User: The target is the bacterial flagellar secretion chaperone FliS: MYCNGVQSYRKTNVTTSDPARLIILCYEGAIDSLKLAKQKMKEKDYEKKETAIINAQDIINELLCSLDFERGGEIAINLSSLYNYMIRRILHGDVNRDTGAIDEVIGMLNELLSAWRELALKTERQIQTAQDSLYCQKRAVGSGYISV

The starting nanobody, numbered sequentially like the target, is: EVQLLESGGGLVQAGDSLRLSCAASGRTSSINNMGWFRQAPGKEREFVAAIYLRGGVTYYADSVKGRFTISRDNAKNTVYLQMNSLKPEDTAIYYCAASERFLLRSILRAERYDYWGQGTQVTVSS

Predicted complex (target, then binder):
Amino acid sequence: MYCNGVQSYRKTNVTTSDPARLIILCYEGAIDSLKLAKQKMKEKDYEKKETAIINAQDIINELLCSLDFERGGEIAINLSSLYNYMIRRILHGDVNRDTGAIDEVIGMLNELLSAWRELALKTERQIQTAQDSLYCQKRAVGSGYISV
Amino acid sequence: EVQLLESGGGLVQAGDSLRLSCAASGRTSSINNMGWFRQAPGKEREFVAAIYLRGGVTYYADSVKGRFTISRDNAKNTVYLQMNSLKPEDTAIYYCAASERFLLRSILRAERYDYWGQGTQVTVSS
Repeated sequence: MYCNGVQSYRKTNVTTSDPARLIILCYEGAIDSLKLAKQKMKEKDYEKKETAIINAQDIINELLCSLDFERGGEIAINLSSLYNYMIRRILHGDVNRDTGAIDEVIGMLNELLSAWRELALKTERQIQTAQDSLYCQKRAVGSGYISV
Repeated sequence: EVQLLESGGGLVQAGDSLRLSCAASGRTSSINNMGWFRQAPGKEREFVAAIYLRGGVTYYADSVKGRFTISRDNAKNTVYLQMNSLKPEDTAIYYCAASERFLLRSILRAERYDYWGQGTQVTVSS
């Protein structure tokens, strides 16, 4: 997968109101598109199936290209490998009409989505003062592996 | 297919406020986000703000954060840009744009948007 500016997005001039929510929306969108692709394969609607596959892969590529390798370190590298695997696995499932391959990717996305939802809820409800002390030590090690 | 119609542009004084509207019509159920770009004379088109129609998550360029507010009325398929504390450097043609894609960092890239309005002129005099 080729991303222009694959080295750092060194400076972003864009601020989002809820970065975690955006990632959750992407995961949900990708899962929905893969489920739609399976449905359209079953219905033999190959045109709408192709559109759904392309949309799912586009979303996963967006996640891949948004990774922050400078801050994320090994976690960002592992996520990059995982997203690349998903894109290849979707292609395999599409070409071979193997819904098991697509189900595998849906399962992986659901597992990651659950983790993102837990993080988003926890961040909103935790007391920042106590977390800031522990957070400073943790942030020095590897926080922020996705940059939006 | 999808058509975007901007309104609300005009000539104002520095410090004034202005509200832009963008009404979407046609096959709007496919749109994931809508936003605003602007282009000043002699400059490239630049991102201003965007909103995801599901969930209402917003994005702002740093140059307008705190002064501009993007909002939506899904019942009317309309997005608004409230522009407060306007400056002469905000003078530009403002374009409404919509995308069927899910965008993260590429939200600021005009080529990722599928539909565009005709633009509305905003002029801020000193």

Model: Every structure and binding change here is a computed prediction rather than a measurement.

User: Does the F102Y, L104P candidate bind FliS more tightly than the starting nanobody does?

Model: No, it is predicted to bind far less tightly. In the starting CDR3, Phe102 lies against target Leu25, Cys26, Gly29 and Ile59, while the backbone of binder Leu104 hydrogen-bonds to target Glu62. The candidate cannot be placed reliably. Proline lacks a backbone NH and could break that bond, though tyrosine's added hydroxyl may also matter.

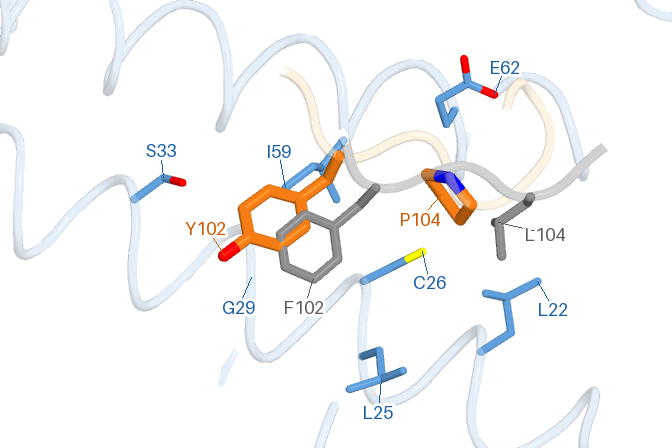
L104P and F102Y near target Leu22, Cys26, Ile59 and Glu62, with old side chains gray, new ones orange and target residues blue. In every panel, a dashed line is a polar contact in that particular model; the description keeps to bonds found in a majority of the models.

User: Give me a call on Y52W, F102M and L104I: keep, cut, or indifferent?

Model: Keep; predicted binding improves, making this the incumbent. In CDR2, Tyr52 reaches only target Leu22, whereas the larger Trp52 also covers Leu25 and Cys26. Binder Met102 and Ile104 retain most of their predecessors' contacts, including the backbone bond to target Glu62. Broader hydrophobic coverage may help, but no single mutation can take the credit.

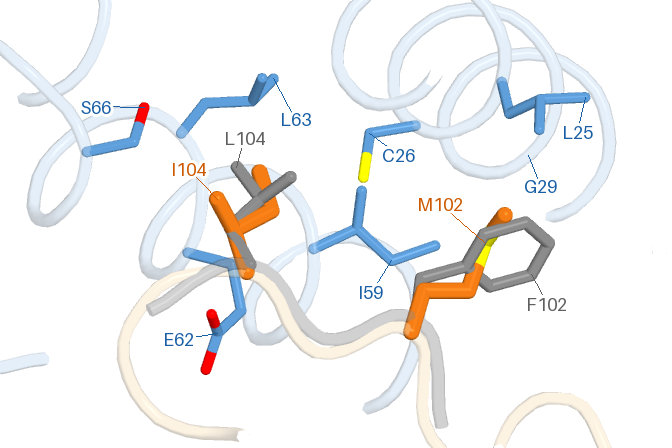
L104I and F102M beside target Leu25, Cys26, Ile59 and Glu62.

User: Tell me if R54L with Y59A compromises binding.

Model: Yes, modelled binding is compromised. In CDR2, Leu54 settles against target Leu25, which arginine only grazes. However, binder Tyr59 covers target Val14, Thr16 and Leu22, and alanine is too short to replace that packing. The loss plausibly outweighs the gain.

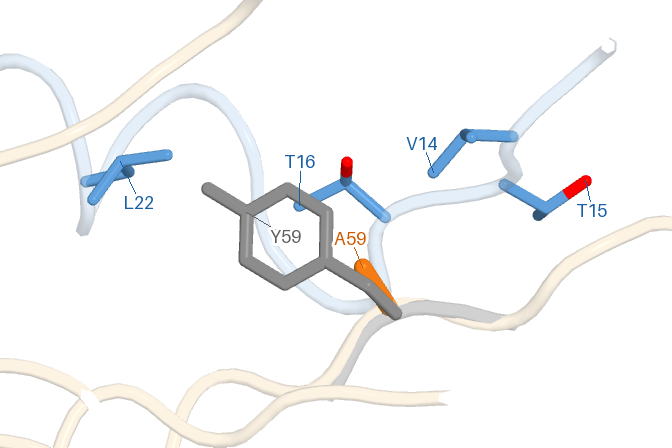
Y59A beside target Val14, Thr15, Thr16 and Leu22.

User: Does the R105K, A110P candidate bind more tightly than the incumbent?

Model: Yes, it is expected to, and it becomes the incumbent. Binder Lys105 keeps arginine's contact with target Ser66 and adds backbone hydrogen bonds to Glu62 and Ser66. Binder position 110 makes no lasting contact either way, but neighboring Arg109 now rests on target Val6. Proline may steady CDR3, although its effect is not isolated.

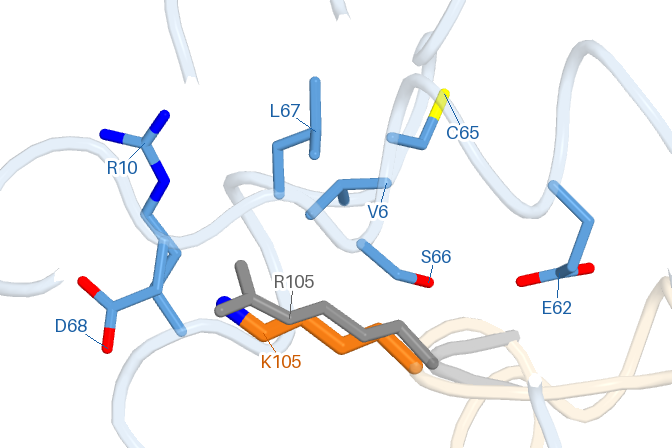
R105K near target Val6, Glu62 and Ser66.

User: Keep, cut, or indifferent on W52S, R109F and R112Y?

Model: Cut; predicted binding worsens sharply, and no dependable bound arrangement emerges. The binder gives up Trp52's broad hydrophobic face, Arg109's side chain against target Val6, and Arg112's salt bridges to target Asp58 and Glu62. Any of these could contribute.

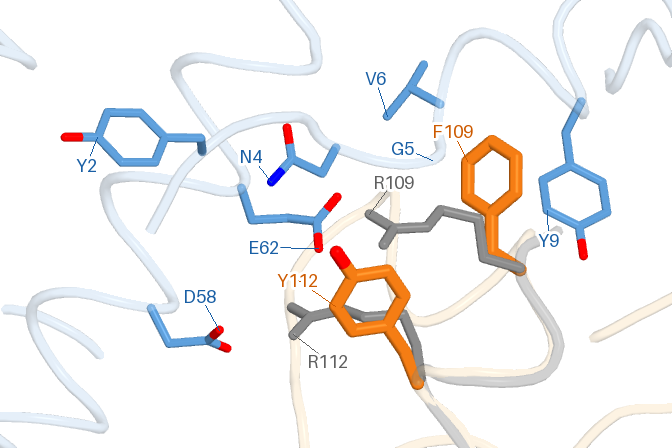
R109F and R112Y laid onto the earlier design's pose, near target Val6, Tyr9, Asp58 and Glu62.

User: Tell me if W52I with P110A compromises binding.

Model: Yes, severely, in the prediction. Binder Ile52 only skims target Leu22 and Leu25 and misses Cys26, all of which tryptophan covers. Binder Val57 also leaves target Leu22. Hydrophobicity without a broad ring may be insufficient at 52, though losing the noncontacting Pro110 could matter indirectly.

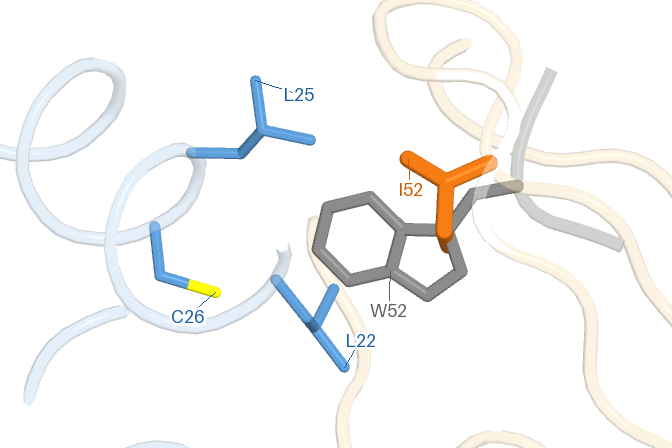
W52I beside target Leu22, Leu25 and Cys26.

User: Does the P110V, R112Y candidate bind more tightly than the incumbent?

Model: No, less tightly, as modelled. Binder Arg112 pairs with the acidic target residues Asp58 and Glu62, whereas neutral tyrosine merely brushes target Asn4. Binder Val110 stays out of contact, and Arg109 loses target Val6. The missing charge pairing is the likeliest explanation.

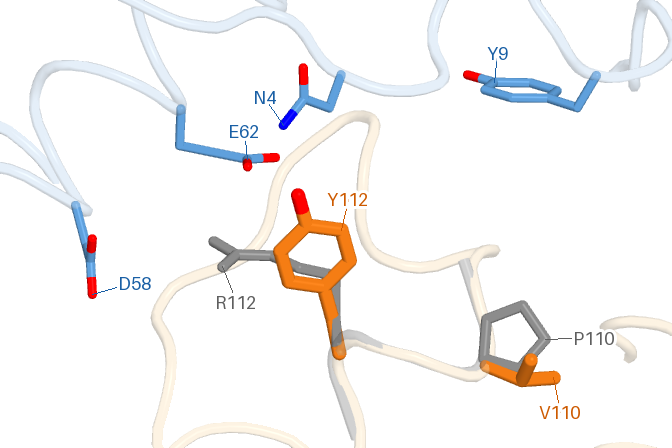
R112Y and P110V with target Asn4, Tyr9, Asp58 and Glu62.

User: Give me a call on Y59S with I104V: keep, cut, or indifferent?

Model: Indifferent; computed binding is flat, so the incumbent stays. Binder Ser59 trades tyrosine's packing for a hydrogen bond to target Thr16. The shorter binder Val104 loses target Cys26 and Leu63 but gains Leu22 and keeps its backbone bond to Glu62. Binder Trp52 and Val57 also shed packing, so the new contacts may be compensating.

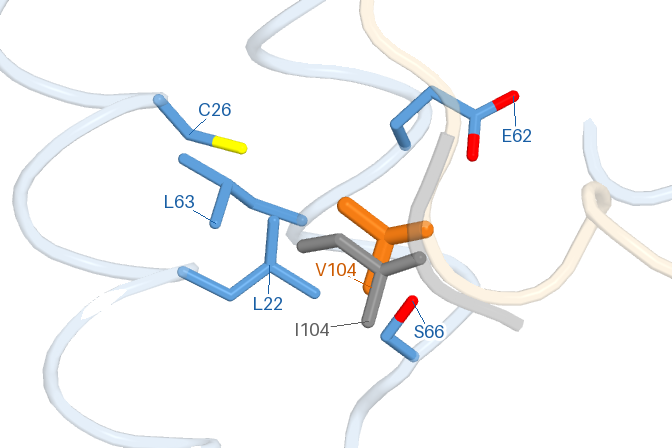
I104V among target Leu22, Cys26, Glu62, Leu63 and Ser66.

User: Tell me if W52H with R54W compromises binding.

Model: Yes, predicted binding falls steeply. The smaller, more polar binder His52 keeps target Leu22 but loses Leu25 and Cys26. Binder Trp54 finds no stable partner, where arginine lightly touches target Leu25. Reduced coverage of this hydrophobic patch is a plausible cause.

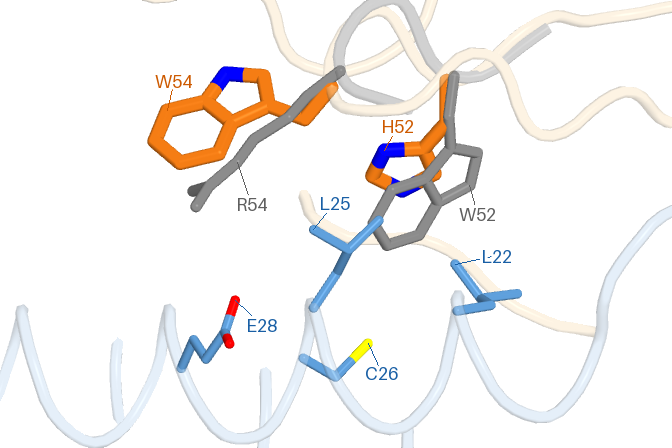
W52H and R54W near target Leu22, Leu25, Cys26 and Glu28.

User: Does the G55L, V57D candidate bind more tightly than the incumbent?

Model: No, about as tightly by prediction, so neither mutation is carried forward. Binder Asp57 exchanges valine's packing against target Asp18, Arg21 and Leu22 for hydrogen bonds to Thr16 and Ser17. Binder Leu55 covers target Arg21, Leu22 and Leu25, where glycine offers almost nothing. CDR2 seems to redistribute its contacts without net gain.

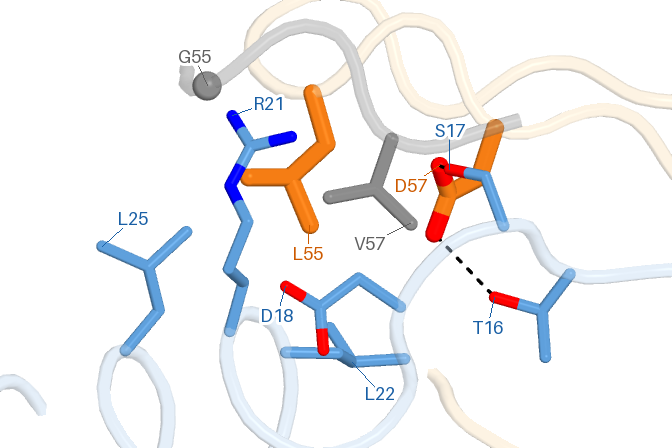
V57D and G55L beside target Thr16, Ser17, Arg21 and Leu22.

User: Keep, cut, or indifferent on I104F with S106D?

Model: Cut; modelled binding is much worse, with no trustworthy placement to inspect. In the incumbent, Ile104 fits among target Cys26, Glu62, Leu63 and Ser66, and binder Ser106 hydrogen-bonds to target Glu62. A rigid phenyl ring may crowd that site, while aspartate could repel the glutamate.

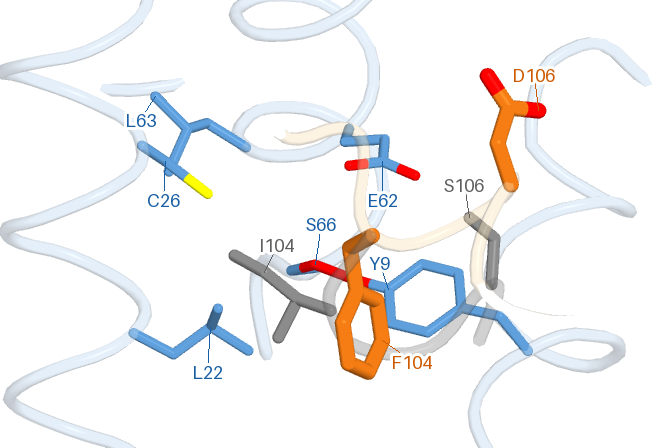
I104F and S106D near target Cys26, Glu62, Leu63 and Ser66.

User: Tell me if Y59R, I104M and E111R together compromise binding.

Model: Yes, binding is predicted to weaken. Binder Met104 keeps isoleucine's contacts and adds target Leu22. Binder Arg59 hydrogen-bonds to target Thr16 and meets Val14 but leaves Leu22, while binder position 111 stays unengaged. Binder Trp52 and Val57 lose packing, yet they do so in the neutral Y59S, I104V candidate too, so the contacts do not clearly explain this decline.

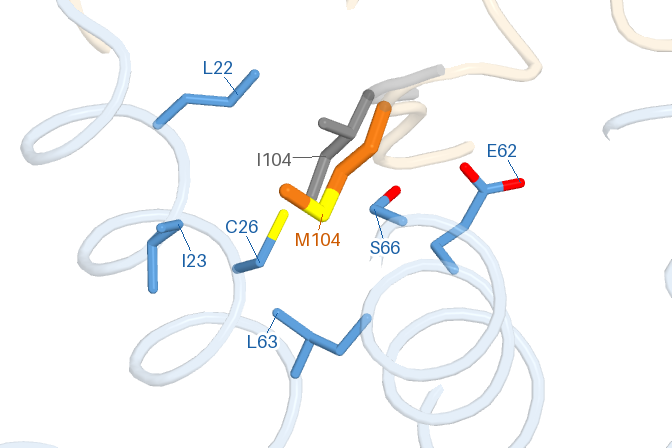
I104M among target Leu22, Cys26, Glu62, Leu63 and Ser66.

User: Does the R54V, M102N, K105Y candidate bind more tightly than the incumbent?

Model: No, less tightly in the model, and the nanobody shifts position. Binder Asn102 hydrogen-bonds to target Asn55 and retains Ile59, but gives up methionine's contacts with Leu25 and Cys26. Binder Tyr105 adds packing against target Leu22 and Glu62, while binder Val54 has no consistent contact. A polar residue at 102 may suit this hydrophobic surface poorly, though the shift complicates attribution.

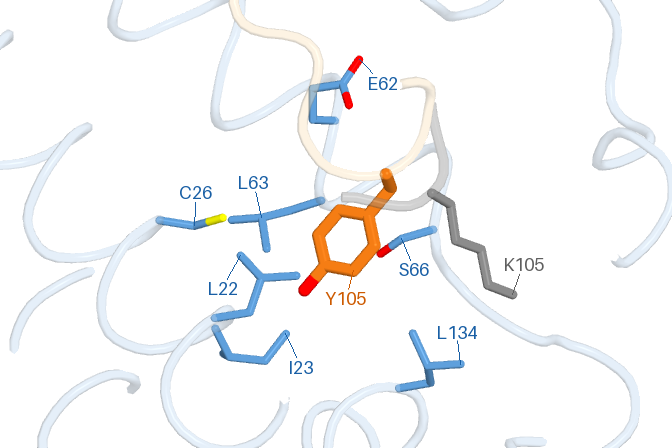
K105Y near target Leu22, Glu62 and Ser66.

User: Give me a call on I104L with P110A: keep, cut, or indifferent?

Model: Indifferent; expected binding is flat, and the incumbent stands. Binder Leu104 preserves isoleucine's contacts and adds target Leu22, while binder Met102 loses target Leu25 and binder Lys105 loses its bond to target Glu62. Binder Ala110, like proline, makes no steady contact. Its tolerance here suggests that W52I drives the earlier W52I, P110A loss.

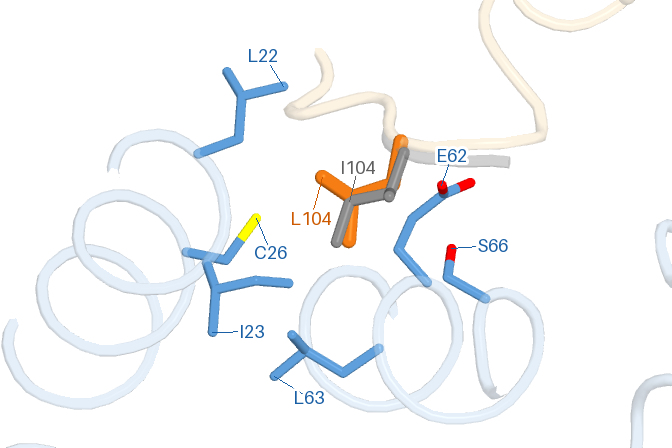
I104L among target Leu22, Cys26, Glu62, Leu63 and Ser66.

User: Tell me if T58I with L108Y compromises binding.

Model: Yes, computed binding suffers. Binder Ile58 keeps the backbone bonds to target Thr16 and Ser17 but lacks the threonine hydroxyl that also bonds to Ser17. Binder Tyr108 extends leucine's contact with target Val14 to Lys11 and Thr12. The lost hydrogen bond may matter more than that added packing, or the larger ring may carry its own cost.

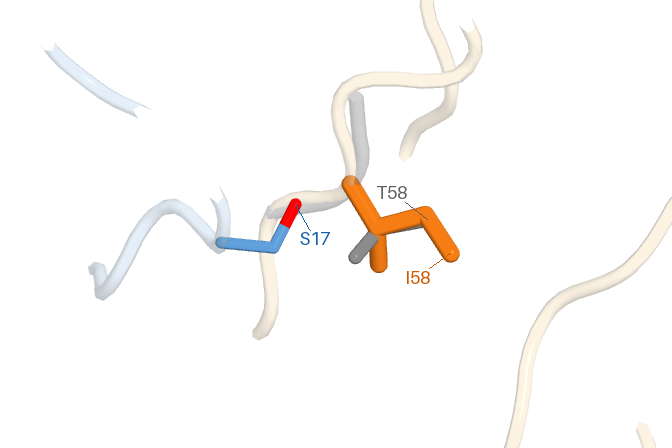
T58I beside target Ser17.

User: Does the L108V, R112Y candidate bind more tightly than the incumbent?

Model: No, it is predicted to bind less tightly. Binder Val108 still meets target Val14, but binder Tyr112 again forfeits the salt bridges to target Asp58 and Glu62. Binder Ile104 and Arg109 also lose some packing. R112Y recurs in weaker candidates with different companion mutations, which strengthens the case for arginine here.

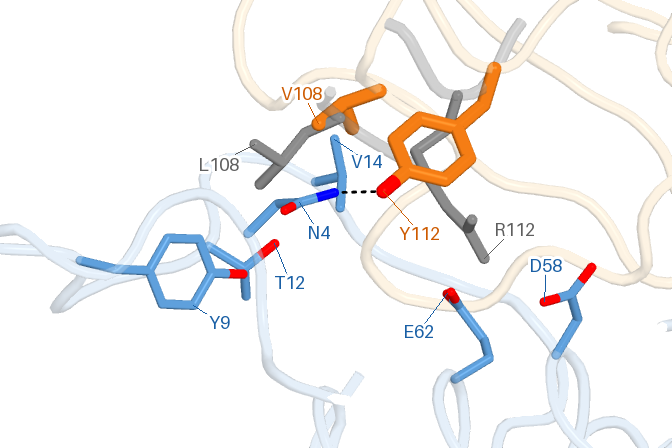
L108V and R112Y near target Val14, Asp58 and Glu62.

User: Keep, cut, or indifferent on G55P with L103N?

Model: Cut; modelled binding worsens. Binder Pro55 gains packing against target Leu22 and Leu25, but nearby CDR2 residues lose contacts with target Cys26 and Arg21 and a backbone bond to Thr16. Replacing flexible glycine with proline may distort the loop. Binder position 103 only grazes target Glu62 with either side chain, so its role is unclear.

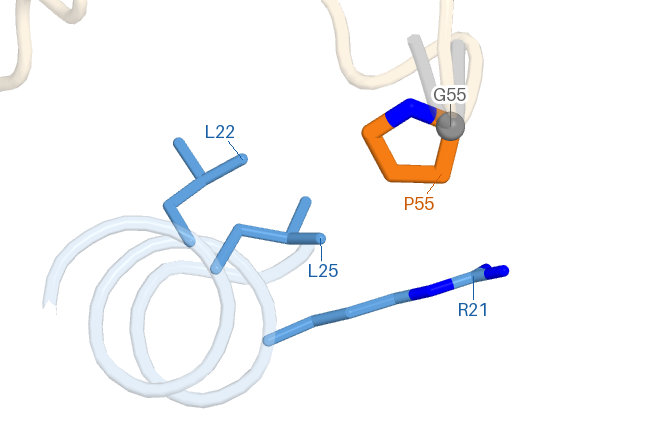
G55P beside target Arg21, Leu22 and Leu25.

User: Tell me if W52F with S106G compromises binding.

Model: It doesn't; it strengthens predicted binding, and this candidate becomes the incumbent. Binder Phe52 holds target Leu22 and Leu25 but releases Cys26. Binder Gly106 keeps the backbone bond to target Glu62 while losing serine's side-chain bond. These losses do not explain the gain, though a compact ring or a more permissive backbone might relieve strain.

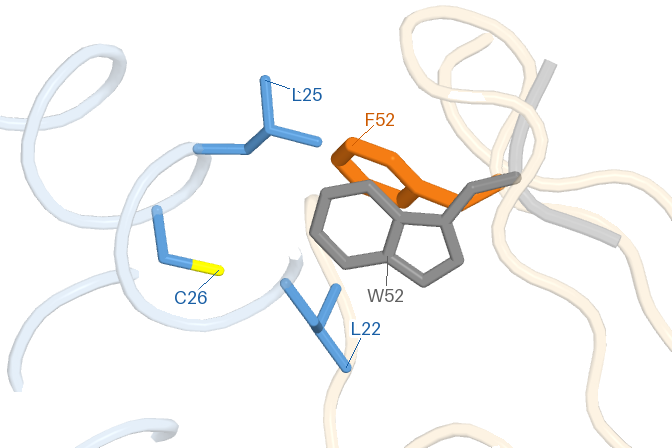
W52F beside target Leu22, Leu25 and Cys26.

User: Which design is best overall?

Model: The incumbent, carrying Y52F, F102M, L104I, R105K, S106G and A110P, is predicted to bind far better than the starting nanobody. Its sequence is: EVQLLESGGGLVQAGDSLRLSCAASGRTSSINNMGWFRQAPGKEREFVAAIFLRGGVTYYADSVKGRFTISRDNAKNTVYLQMNSLKPEDTAIYYCAASERMLIKGILRPERYDYWGQGTQVTVSS

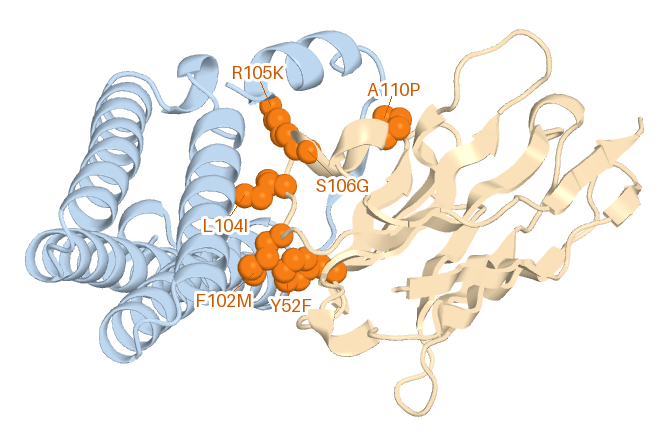
The whole final complex, with FliS pale blue, the nanobody pale orange and side chains that differ from the start as orange spheres.

User: What does FliS want from a binder?

Model: The predictions favor hydrophobic coverage of the target helices around Leu22, Leu25, Cys26, Ile59 and Leu63. That means phenylalanine or tryptophan at binder position 52, a nonpolar residue such as methionine at 102, and an aliphatic one at 104, where isoleucine, leucine and valine all appear acceptable.

They also favor binder Arg101 and Arg112 facing target Asp58, with Arg112 and the backbone of binder residues 104 to 106 engaging target Glu62. Along the target stretch from Asn13 to Ser17, binder Thr58, Tyr60 and Asp62 supply hydrogen bonds, while binder Phe47, Tyr59 and Leu108 cover target Val14.

The predictions disfavor candidates with serine, isoleucine or histidine at binder position 52, proline at 55, isoleucine at 58, alanine or arginine at 59, asparagine at 102, proline or phenylalanine at 104, aspartate at 106, or tyrosine at 112. Because every candidate combines mutations, each of these individual preferences remains an inference.